Small nuclear ribonucleoprotein E is a eukaryotic protein that forms part of the Sm ring in spliceosomal particles. The site considered here combines an exposed strand edge with aromatic and aliphatic side chains from the surrounding sheet and a nearby helix.

Target sequence: MSSKVQKIMVQPINLIFRYLQNKSRVQIWLFDKTDLRIEGQIIGFDEFMNLVLESAEEVDVKNNTRVKVGRLLLKGDNITLIQGVEQ

Starting minibinder, 74 residues: SNEKLVEIIFEILHEIVKKKVKDKGEYEISEEEFIEILRKKLKERGVADVPKIIEKTLSAIKNGKIIPQGLVIN

The predicted pose of the binder on its target:
Amino acid sequence: MSSKVQKIMVQPINLIFRYLQNKSRVQIWLFDKTDLRIEGQIIGFDEFMNLVLESAEEVDVKNNTRVKVGRLLLKGDNITLIQGVEQ
Amino acid sequence: SNEKLVEIIFEILHEIVKKKVKDKGEYEISEEEFIEILRKKLKERGVADVPKIIEKTLSAIKNGKIIPQGLVIN
């Protein structure tokens, strides 16, 4: 192909939508807390990448423990990484 | 172990996103710059087989298994 016609940038919204459609759990890394992660099923999101998670757990990586927190809203500006968790 | 390597990679990705997005207010990075930073940090951590690890990390990002929030890699 003489010219490259591809989306070089992957739109995060499309990836989040796929997780919502697949009902996949994700693990989320937070901006200032490397020892704590949030794991849950994405059930809602907006254009600012605020996420609503269902059946969420706080994952304490240092102590290898989990605390169930139910449904919660994560503000997009506190999120650094969203990682799929294979079920 | 493979689990320890994966955690090192995620720690490095977290550092890159935090520095670019939160510390510098930069929301885009070229793929070339991203690879160079990733290579440097992997070597600093003593990771073996760095070129292969970079290739796998980029693949995971491009196919959506890892999403660096707020940072566009182009």

The binder's first helix lies across the target's sheet, where binder F10, E11, L13, H14, V17 and K18 cover target W29, F31, T80, L81 and Q83. Further along, binder K65, I67 and Q69 pair backbone to backbone with target G84, I82 and T80. All structures and binding effects described here are computed, not measured. Each mutant is made from, and compared with, the best design so far, called the template.

K65L underperforms the starting design in silico. The binder's lysine sits in a loop, its backbone hydrogen-bonded to target G84. Leucine could make the same bond, but the mutant cannot be placed reliably on the target, so contacts offer no explanation.

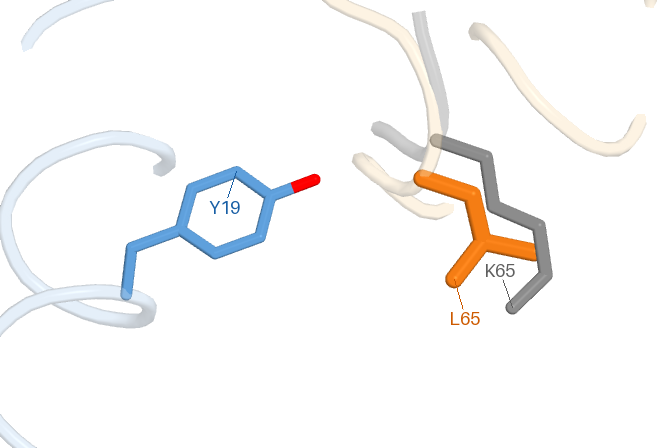
Binder mutation K65L near target Y19, with the old side chain in gray, the new one in orange and target residues in blue. In every panel, a dashed line is a polar contact in that particular model; a bond that most other predictions lack is treated as absent in the text.

I73L, in the binder's third strand, is computed to be unfavorable. The isoleucine only grazes target M9, and the leucine version has no dependable pose. Why a swap between isomers matters here remains unclear.

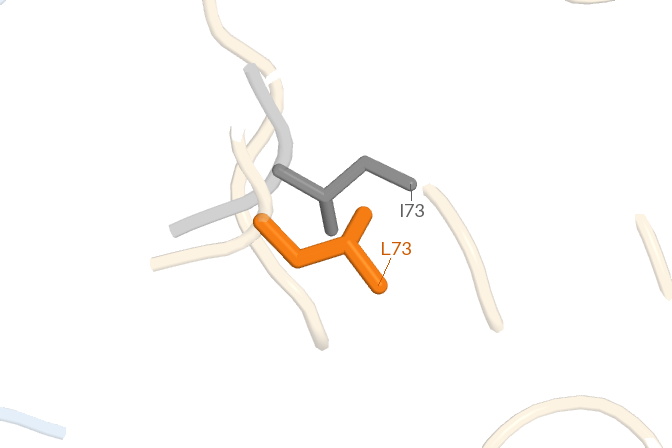
Binder mutation I73L, with no target residue near enough to draw.

F10M is predicted to stabilize the complex greatly and becomes the template. From the first helix, methionine keeps phenylalanine's contacts with target W29 and Q83 and also reaches L81, perhaps because a flexible chain fits this surface more closely than a rigid ring. Binder V17 gains contact with target F31, while binder H14 loses its hydrogen bond to the backbone of target L30.

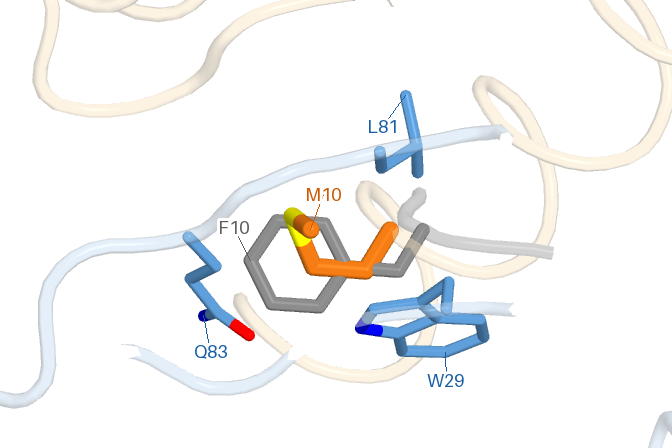
Binder mutation F10M among target W29, L81 and Q83.

One helical turn along, H14R underperforms the template by a wide margin in silico. Histidine rests against target W29, F31 and T80, whereas arginine retains only T80. The binder shifts, its E11 leaving target W29 and its V17 and V21 leaving target F31. The compact ring probably helps seat the whole helix.

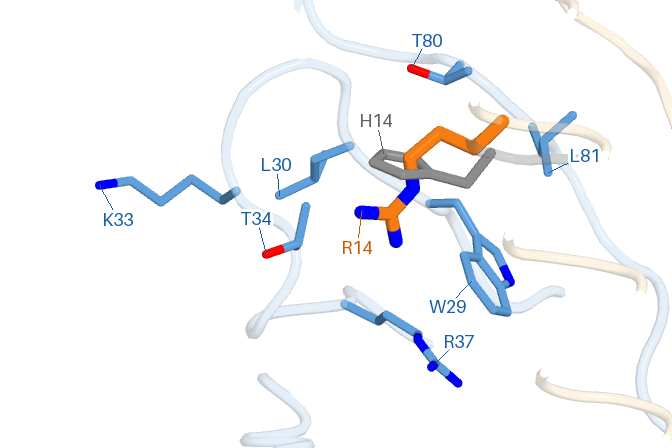
Binder mutation H14R with target residues including W29, L30, R37 and T80.

V17Q is computed to be strongly unfavorable. Valine fits against target F31 and T80, but glutamine merely brushes F31, which also loses its contact with binder K22. A polar amide seems poorly suited to this patch, and a new contact between binder I67 and target P12 does not compensate.

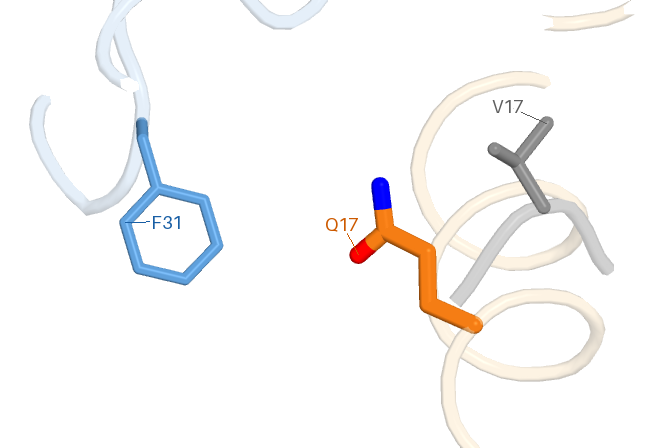
Binder mutation V17Q beside target F31, with the old binder overlaid on the new pose.

Q69S leaves predicted stability about the same, and the template stays. Shortening this loop side chain gives up target M49 but preserves the contact with target I79 and the backbone pairing with T80, suggesting that the extra reach is dispensable.

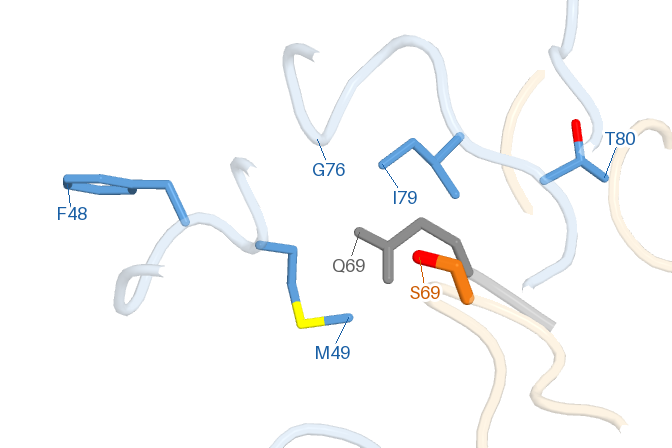
Binder mutation Q69S with target F48, M49, G76, I79 and T80.

In the binder's second strand, I66L is predicted to destabilize the complex substantially. Isoleucine lightly touches target L81 and I82, while leucine settles against Q83, and binder H14 regains its bond to target L30. These contacts do not explain the drop, although isoleucine's greater preference for strands might.

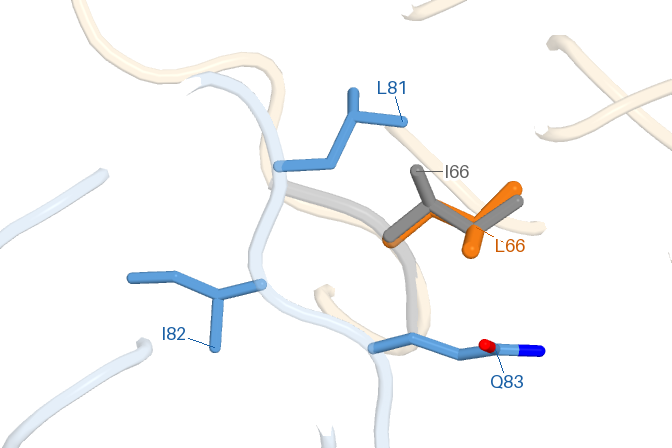
Binder mutation I66L alongside target L81, I82 and Q83.

V17I performs on a par with the template in silico and is not kept. Isoleucine holds valine's contacts with target F31 and T80 and adds L81. Taken with V17Q, this suggests that nonpolar character matters more here than extra bulk.

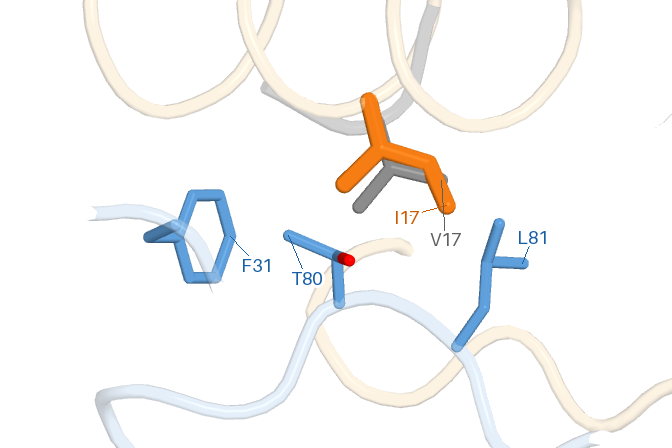
Binder mutation V17I among target F31, T80 and L81.

N63Q, in the third helix, is computed to be roughly neutral and is set aside. Asparagine skims target L15 and R18, and glutamine skims only R18. A salt bridge forms between binder E31 and target K7, while the template's bridge between binder K65 and target E86 disappears.

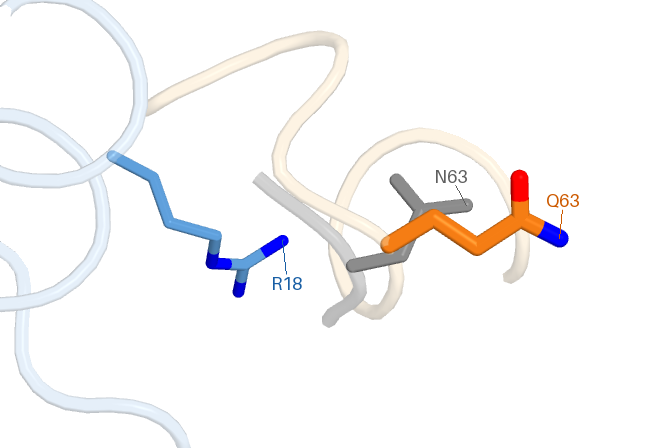
Binder mutation N63Q near target R18.

The G64Y mutant greatly underperforms in silico. The loop glycine's backbone hydrogen-bonds to target Y19. Tyrosine instead bonds to target Q11 and lies against Q11 and L15, and binder K65 loses its bridge to target E86. Glycine may permit a backbone shape that the bulky replacement cannot easily adopt.

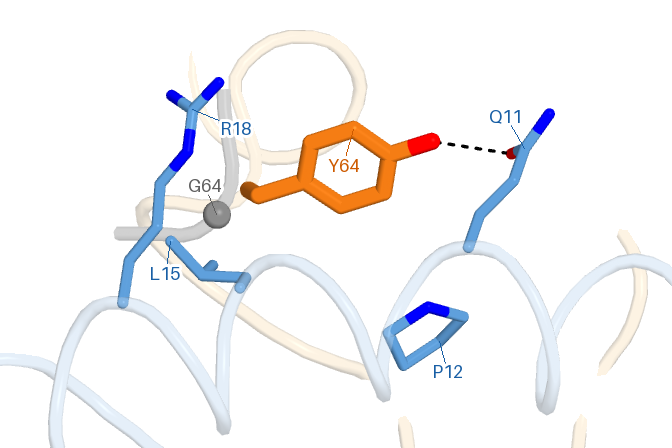
Binder mutation G64Y with target Q11, P12, L15 and R18.

I67G is predicted to destabilize the complex severely. Isoleucine meets target L15 and I82 while its backbone pairs with I82, and with glycine no trustworthy pose emerges. The mutation probably both removes a hydrophobic anchor and loosens the binder's second strand.

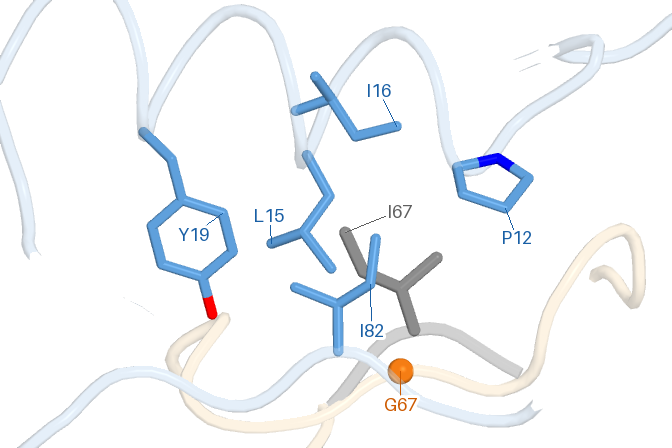
Binder mutation I67G among target P12, L15, I16, Y19 and I82.

V6K outperforms the template in silico and is carried forward with F10M. Valine, in the first helix, scarcely reaches target Q83, lysine makes no lasting contact, and binder V17 loses target F31. The contacts do not account for the gain, though lysine may better suit an exposed helical position.

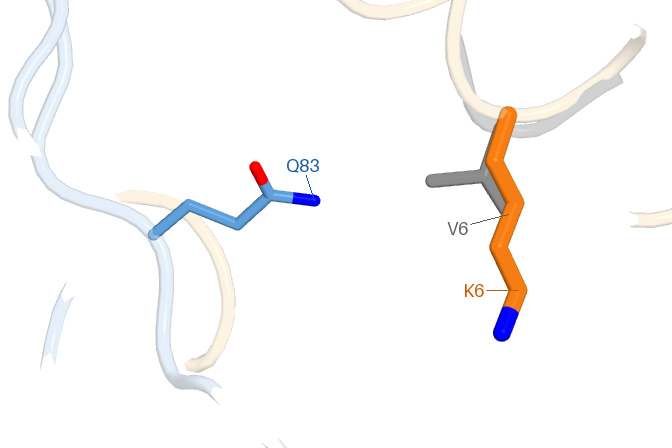
Binder mutation V6K near target Q83.

With Q69R, computed stability hardly changes, so glutamine stays. Arginine keeps target M49, I79 and the T80 backbone pairing, adding a salt bridge to D77, packing against G76 and hydrogen bonds to the F48 and G76 backbones. However, it no longer packs against target T80, nor does binder I67 against target I82. These losses, or the cost of desolvating a charge, may offset the additions.

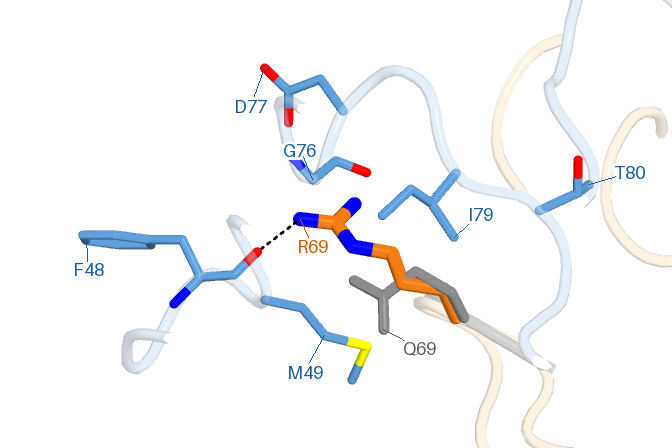
Binder mutation Q69R with target F48, M49, G76, D77, I79 and T80.

K65I is computed to be unfavorable. The backbone bond to target G84 survives, and binder V17 recovers target F31, so the contacts give no clear cause. As with leucine, a hydrophobic side chain may be ill suited to this loop.

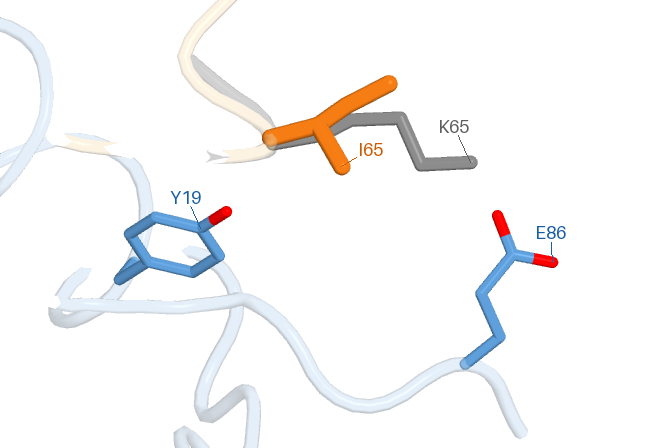
Binder mutation K65I near target Y19 and E86.

At the binder's C-terminus, N74I roughly matches the template in silico and is not adopted. Asparagine only grazes target K7 and isoleucine finds no steady partner, as might be expected at the fringe of an interface.

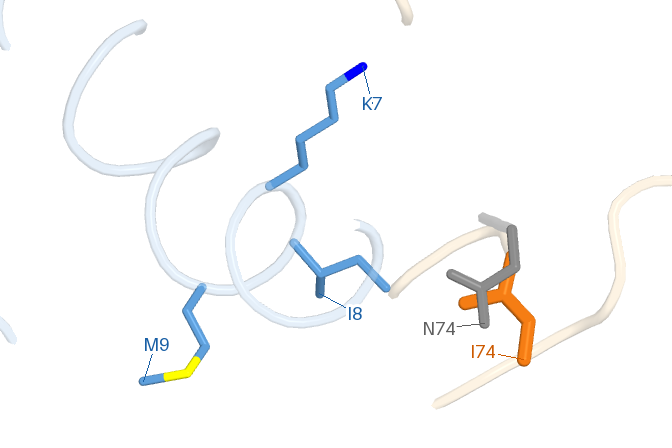
Binder mutation N74I beside target K7, I8 and M9.

K65V is predicted to destabilize the complex. Valine keeps the bond to target G84 and adds a backbone bond to Y19. Binder V17 regains target F31, but binder N63 loses a backbone bond to target R18. Since leucine, isoleucine and valine all trail lysine, the position plausibly prefers a flexible, charged residue.

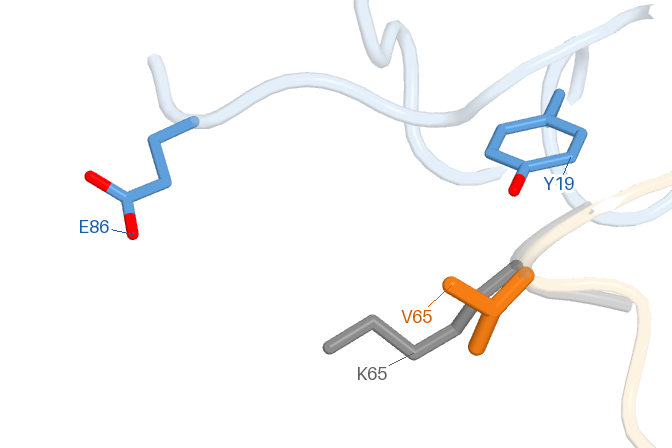
Binder mutation K65V with target Y19 and E86.

K24G, in the loop after the first helix, is computed to be favorable and joins the template. Lysine has no persistent target contact, and glycine only just reaches target D77. Binder K18 gains a hydrogen bond to the backbone of target F31 as binder K22 leaves that residue, so the benefit may come indirectly from a more pliable loop.

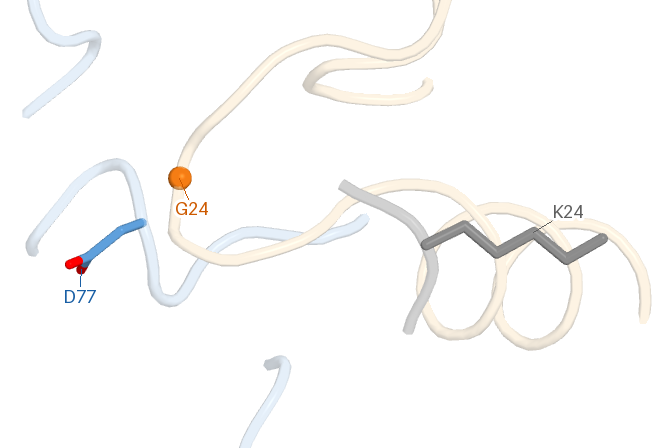
Binder mutation K24G near target D77, with the old binder overlaid on the new pose.

The best design of the series carries V6K, F10M and K24G. It far outperforms the start in silico, and its interface is predicted with confidence.

Final sequence: SNEKLKEIIMEILHEIVKKKVKDGGEYEISEEEFIEILRKKLKERGVADVPKIIEKTLSAIKNGKIIPQGLVIN

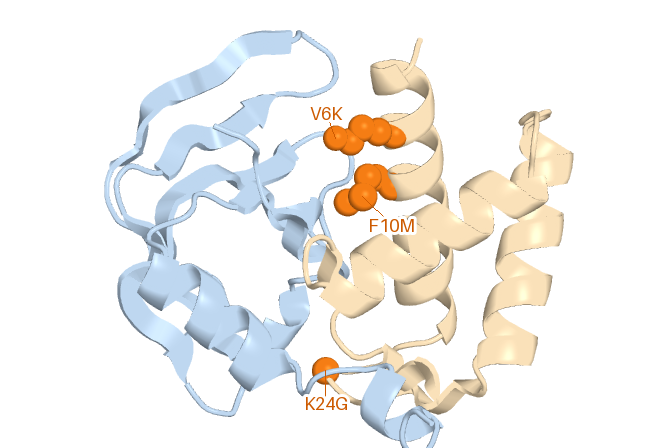
The final complex, with the target in pale blue, the binder in pale orange and side chains that differ from the start as orange spheres.

The predictions favor a binder that covers the target's sheet with a helix and pairs with its strand edge. On the helix, they favor flexible, nonpolar methionine at 10 against target W29, L81 and Q83, histidine at 14 against target W29 and T80, and valine or isoleucine at 17. Binder E7 bridges to target R37, and binder E11, L13 and K18 add packing, although none of these is varied. Lysine at binder position 6 and glycine at 24 appear to help indirectly.

Along the edge, the modelled interface rests on backbone bonds from binder positions 65, 67 and 69, with glycine preferred at 64, lysine at 65 and isoleucine at 66 and 67, the latter facing target L15 and I82. Binder positions 63, 69 and 74 tolerate the substitutions tried. The predictions argue against arginine at 14, glutamine at 17, tyrosine at 64, branched hydrophobic residues at 65, glycine at 67 and leucine at 66 or 73.